Nanobody design against a bacterial tetratricopeptide repeat-containing protein

Target sequence: MLSTEHRQRLLDIANAGCSKGLVVEARAIYEGLLTLDPDMAPANIGLALSHIVLNEFAEGEELLREKVLAADPADQEARAMLGLCLTLAGRCNDAEDILEPLSREGGPRAELATTLLERARQ

Starting nanobody sequence: QVQLVESGGGLVQAGGSLRLSCAASGSTILLESMGWYRQAPGKERELVAAIRRVSGSTYYADSVKGRFTISRDNAKNTVYLQMNSLKPEDTAVYYCAAKLAFFNELYWGQGTQVTVSS

Computed backbone of the complex, before any changes:
């Protein structure tokens, strides 16, 4: 049984892998975590990130909406990631719908939402 | 990929001042905060000052409070460290660091030497 601390370290490694283009390796870690807990939001968000870094925006959006936001519509990490996904996909109006309420909630994800809104609006 | 370029280091006498600059370039859409770490010979790298991109909230190590000021220019993705009342114990390599959203690793510059002579 993996501790909360071990799960977080694996997430950090996988997320760093995505930033370095090591998507296959990152997905193996995320999928391993999801074998242990299929509804683990941070791992599903990480899988979405792995799609977004490859410009696979439809796949990223589907994961975020179906695996995370359906269960917890308020999840700030998933909403921020969906806003990023939609912004990069050029779907600016859809991105604004996600990002505007998030930007007013405070915290690091609200700050990111503010930045992304500036990009979506030109 | 984010690239960080530091400038402004050098040799200064105790009581003097230096201003460090760090410019971020590349994929900066996710840039959350920037800051300065320093590493003296034989010591671990320590956080000196940081500033958040959007809120502008700052952090300072106790050893530099009142003497160092961090500031930002978001249009240039650049941060500055104004170092006043420098002491010999401020001698170190100063590294710019950036934190990007969603990634739990810091991105580092190559470092700039600050030497404070007594």
């Amino acid at each position: 049984m993996l501790s909360t601390e071990h799960r977080q370290r694996l997430l950090d490694i996988a997320n760093a892998g995505c930033s370095k283009g090591l998507v296959v390796e990152a997905r193996a870690i995320y999928e391993g975590l999801l074998t242990l807990d299929p509804d683990m939001a941070p791992a599903n968000i990480g899988l979405a990130l792995s799609h977004i870094v490859l410009n696979e925006f439809a796949e990223g959006e589907e994961l975020l909406r179906e695996k995370v936001l359906a269960a917890d519509p308020a999840d700030q990490e998933a909403r921020a990631m969906l806003g990023l996904c939609l912004t990069l996909a050029g779907r600016c109006n859809d991105a604004e719908d996600i990002l505007e309420p998030l930007s007013r909630e405070g915290g690091p994800r609200a700050e990111l939402a503010t930045t992304l809104l500036e990009r979506a609006r030109q | 990929q984010v690239q960080l370029v530091e400038s402004g280091g050098g040799l200064v006498q105790a009581g003097g001042s230096l201003r460090l600059s760090c410019a971020a370039s590349g994929s900066t859409i996710l840039l959350e905060s920037m800051g300065w770490y320093r590493q003296a010979p034989g010591k671990e790298r320590e956080l000196v000052a940081a500033i958040r991109r959007v809120s502008g909230s700052t952090y300072y190590a106790d050893s530099v409070k009142g003497r160092f000021t961090i500031s930002r220019d978001n249009a240039k993705n650049t941060v500055y460290l104004q170092m006043n009342s420098l002491k010999p114990e401020d001698t170190a390599v100063y590294y710019c660091a950036a934190k990007l959203a969603f990634f739990n690793e810091l991105y580092w510059g190559q470092g700039t030497q600050v030497t404070v002579s007594s």

The site lies on the target's helices, where nonpolar L49, M81, L84, L112 and L116 sit among charged D12, K20, E77, R109 and E111. All structures and binding outcomes here are computed rather than measured. Numbering is sequential along each chain, without an antibody scheme. Every swap is in the nanobody and is made on the current lead, initially the starting design.

1. Problem: Consider S55->T/N104->G. S55 in CDR2 grazes target E111, and N104 in CDR3 hydrogen-bonds to target D12. Does the pair raise, lower, or preserve predicted binding? Solution: It raises it, and both swaps carry forward. G104 has no steady contact, but T55 and R52 now pack against target E111, and V54 against target T114. Closer CDR2 packing may outweigh the lost bond.

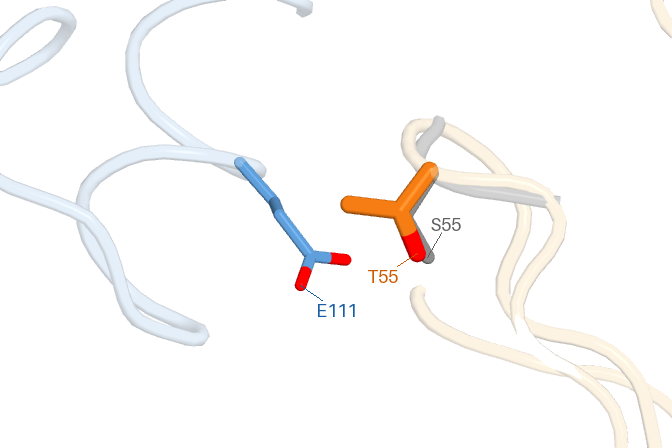
S55->T beside target E111, with the old side chain gray, the new one orange and target residues blue. In every panel, a dashed line is a polar contact in that particular model; the discussion ignores those that don't recur across predictions.

2. Problem: I29 in CDR1 rests on target L116 and R119, and A101 in CDR3 on target L112. Can I29->F/A101->N out-bind the current lead in the model? Solution: No, it falls far short, with no reliable pose. The ring may be too bulky, or the amide too polar beside leucine.

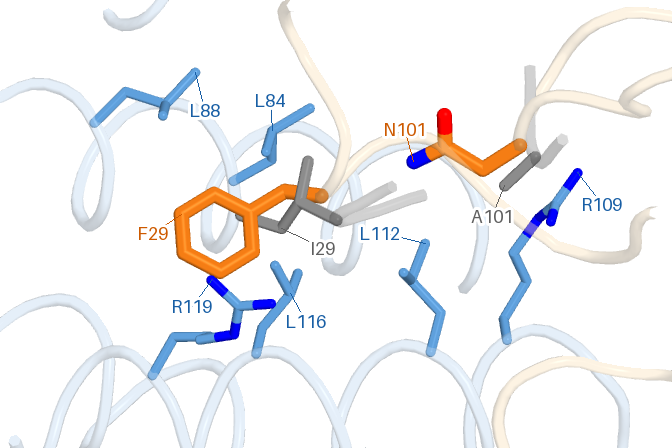
I29->F/A101->N near target L112, L116 and R119.

3. Problem: R53 in CDR2 hydrogen-bonds to target T115, F102 in CDR3 lies against target E77, A80, M81, L84, R109 and L112, and G104 has no steady partner. Would R53->K/F102->W/G104->N be predicted to bind weaker or stronger? Solution: Stronger, most likely, and it becomes the current lead. W102 keeps much of the packing and hydrogen-bonds to target E77 and, through the backbone, N15. N104 regains target D12, while K53 only brushes target T115 and F103 loses a contact with target C18. The added bonds plausibly help, though no swap is isolated.

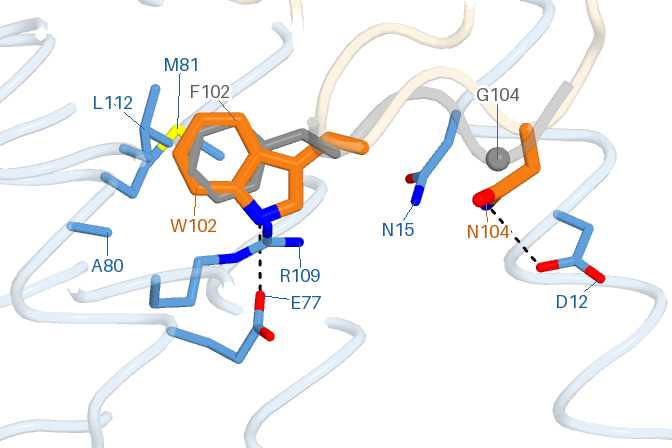
F102->W/G104->N among target D12, N15, E77, M81 and R109.

4. Problem: Consider L30->G/T55->S. L30 in CDR1 contacts target L84 and L112, and T55 contacts target E111. What happens to predicted binding? Solution: It drops sharply, and the model cannot place the nanobody with confidence. The starting design accommodates S55, so losing leucine's nonpolar side chain is the likelier cause.

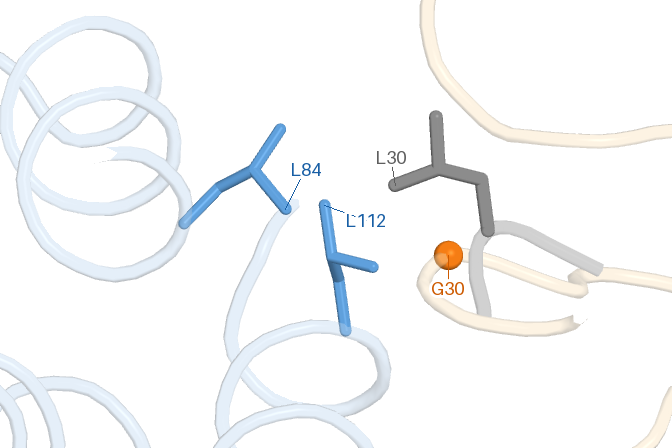
L30->G beside target L84 and L112.

5. Problem: I29 sits on target L116 and R119, and L30 on target L84 and L112. Can I29->V/L30->W beat the current lead's predicted binding? Solution: No, it falls short. V29 adds target L84, and W30 meets target L49, I52 and L84 but leaves L112. F103 and E105 also gain target C18 and A16, respectively. These contacts do not readily explain the decline.

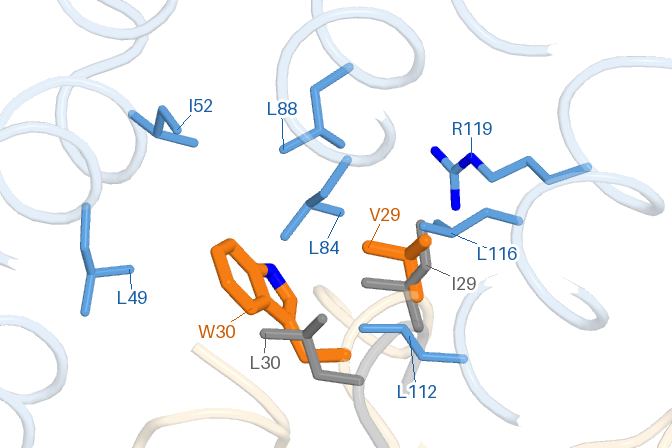
I29->V/L30->W near target L49, I52, L84 and L116.

6. Problem: E32 in CDR1 forms a salt bridge with target R109. Would E32->G be expected to bind weaker or stronger? Solution: Much weaker, most likely, as no trustworthy pose emerges. This lone swap suggests that the charge pair anchors the nanobody, although glycine may also loosen the loop.

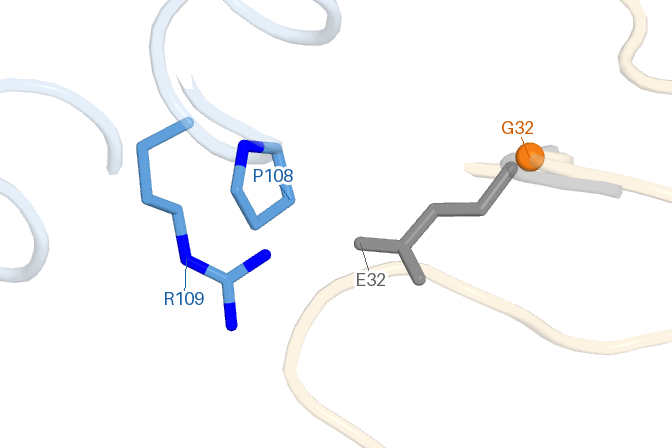
E32->G beside target P108 and R109.

7. Problem: Consider R52->Y/F103->T/Y107->V. R52 in CDR2 salt-bridges target E111. In CDR3, F103 covers target N15, S19 and L49, and Y107 skims target S19. Does predicted binding rise, fall, or hold? Solution: It falls steeply, leaving the placement uncertain. Losing either the charge pair or F103's broad ring could account for this.

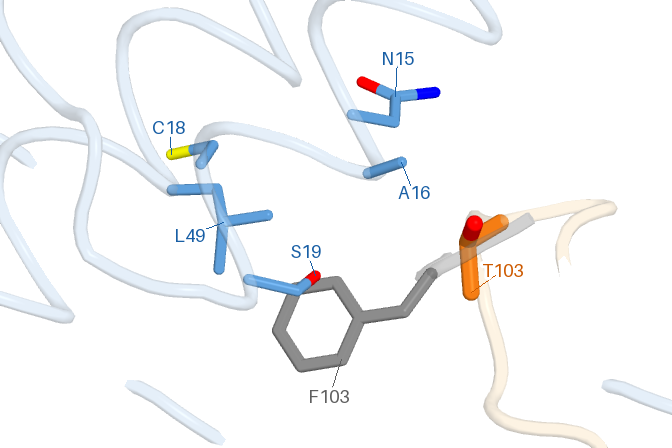
F103->T near target N15, S19 and L49.

8. Problem: L30 touches target L84 and L112, W102 bonds to target N15 and E77, and N104 bonds to target D12. Can L30->Y/W102->E/N104->H out-bind the current lead in the model? Solution: No, it trails badly and lacks a dependable pose. Among several possible causes, glutamate removes a large ring and brings negative charge near target E77.

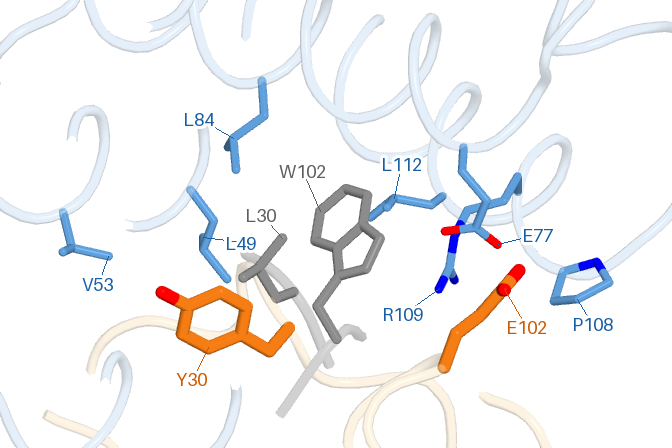
W102->E/L30->Y, overlaid on the earlier design's pose, near target E77, L84, R109 and L112.

9. Problem: W102 lies among target E77, M81 and R109, and F103 against target N15, S19 and L49. Would W102->L/F103->W be predicted to bind weaker or stronger? Solution: Far weaker, most likely, with no convincing arrangement. Leucine cannot supply tryptophan's side-chain hydrogen bond, and a larger ring may crowd position 103.

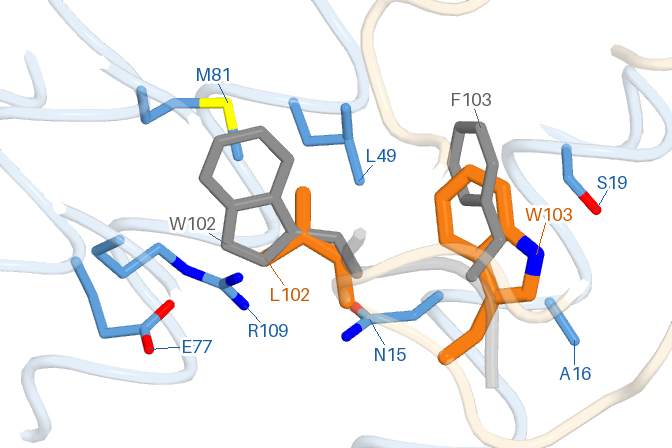
W102->L/F103->W, overlaid on the earlier design's pose, near target N15, S19, E77 and M81.

10. Problem: Consider Y107->P, where the tyrosine only skims target S19. Does it raise, lower, or preserve predicted binding? Solution: It roughly preserves it, and the current lead keeps Y107. Proline makes no steady contact, suggesting that this position contributes little.

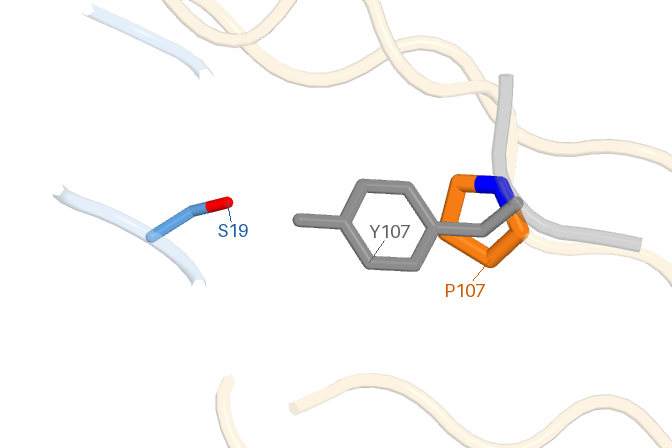
Y107->P near target S19.

11. Problem: F103 rests against target N15, S19 and L49. Can F103->P out-bind the current lead in the model? Solution: No, it falls well short, and the pose becomes unreliable. Proline removes the aromatic surface and constrains the backbone, perhaps also displacing neighboring W102.

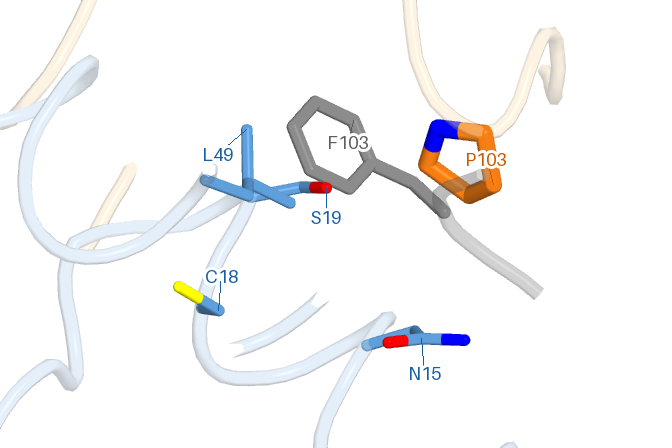
F103->P near target N15, C18, S19 and L49.

12. Problem: L30 meets target L84 and L112, V54 in CDR2 meets target E111 and T114, and W102 bonds to target N15 and E77. Would L30->V/V54->Y/W102->M be expected to bind weaker or stronger? Solution: Considerably weaker, most likely, without a credible pose. All three loops change shape, and methionine lacks tryptophan's flat face, but the cause is unresolved.

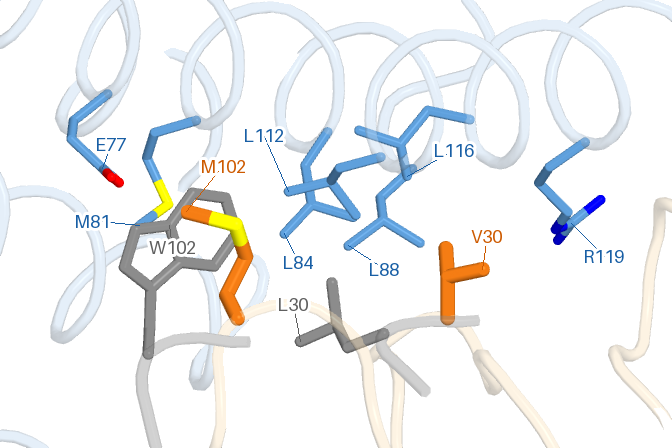
W102->M/L30->V near target E77, M81, L84 and L112.

13. Problem: Consider L30->D/F103->I. L30 touches target L84 and L112, and F103 touches target N15, S19 and L49. Which way does predicted binding move? Solution: Sharply down, with no settled placement. A charge against leucines is probably costly, and branched isoleucine may be a poor substitute for a flat ring.

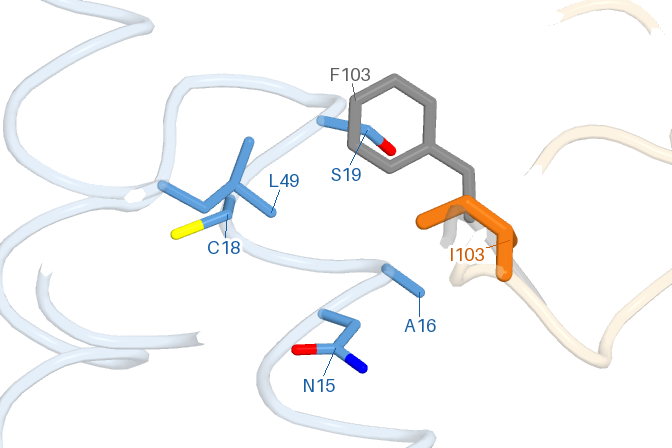
F103->I near target N15, S19 and L49.

14. Problem: I29 contacts target L116 and R119, A101 brushes target R109 and L112, and F103 covers target N15, S19 and L49. Can I29->F/A101->L/F103->P bind better in the model? Solution: No, it lags far behind and has no reliable pose. F103->P alone has that effect, so little can be inferred about the other swaps.

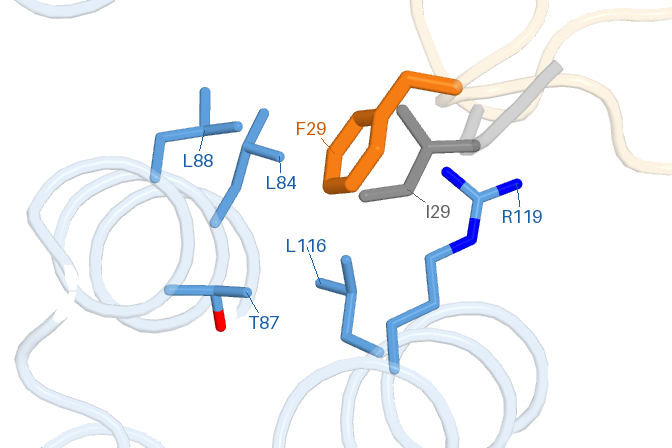
I29->F near target L84, L116 and R119.

15. Problem: E32 pairs with target R109, K53 grazes target T115, and W102 bonds to target N15 and E77. Would E32->Q/K53->S/W102->F be predicted to bind weaker or stronger? Solution: Much weaker, most likely, with the placement in doubt. Earlier leads accommodate F102, so neutralizing E32 is a stronger suspect, consistent with E32->G.

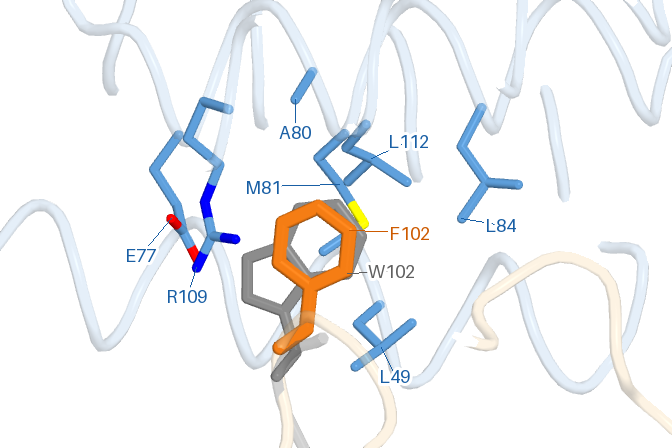
W102->F among target E77, M81, R109 and L112.

16. Problem: Consider E105->Y in CDR3, where the glutamate salt-bridges target K20. Does it raise, lower, or preserve predicted binding? Solution: It raises it, and Y105 joins the current lead. Tyrosine packs against target A16 and hydrogen-bonds to target S19. Together these plausibly offer more than a salt bridge that may be exposed to water.

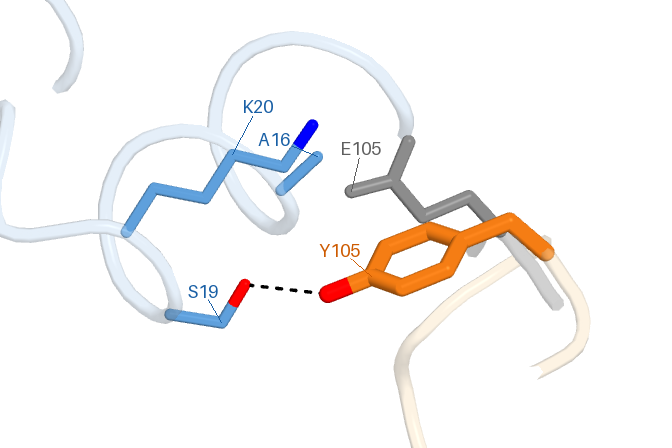
E105->Y beside target A16, S19 and K20.

17. Problem: V54 lies against target E111 and T114, and F103 against target N15 and S19. Can V54->K/F103->M out-bind the current lead in the model? Solution: No, it falls far short, with no dependable pose. Lysine may disturb compact packing despite the nearby acid, or flexible methionine may not replace the ring.

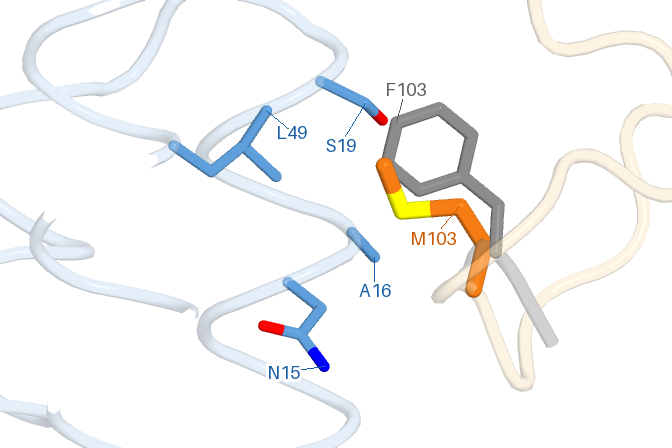
F103->M near target N15, A16, S19 and L49.

The best design is variant 16, which carries R53->K/S55->T/F102->W/E105->Y relative to the start. Its predicted binding is far better than the starting design's, and its modelled interface is moderately confident.

Final nanobody sequence: QVQLVESGGGLVQAGGSLRLSCAASGSTILLESMGWYRQAPGKERELVAAIRKVTGSTYYADSVKGRFTISRDNAKNTVYLQMNSLKPEDTAVYYCAAKLAWFNYLYWGQGTQVTVSS

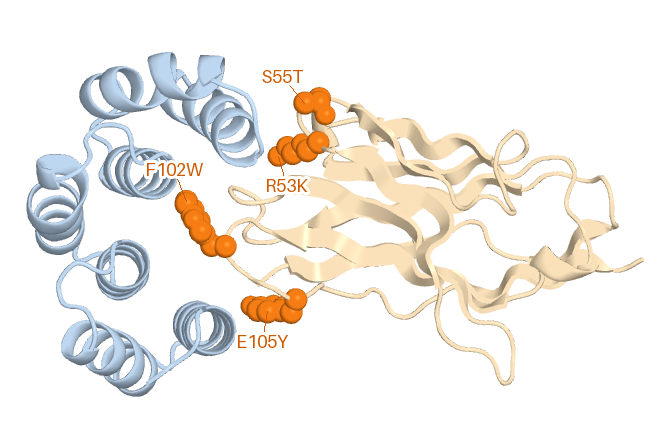
The final complex, with the target pale blue, the nanobody pale orange and side chains that differ from the start as orange spheres.

For this target, the predictions favor aliphatic I29 and L30 against the target's L84, L112 and L116, an acid at 32 facing target R109, and basic R52 facing target E111, with compact V54 and T55 alongside. In CDR3 they favor tryptophan at 102 for packing and bonding to target E77, phenylalanine at 103 over target N15 and S19, and tyrosine at 105 against target A16 and S19. N104 supplies a bond to target D12 but appears dispensable, as does Y107.

The predictions argue most directly against glycine at 32 and proline at 103. Every other variant that replaces L30, E32, W102 or F103 also fares worse, although those results come from combined swaps and cannot be pinned on one position.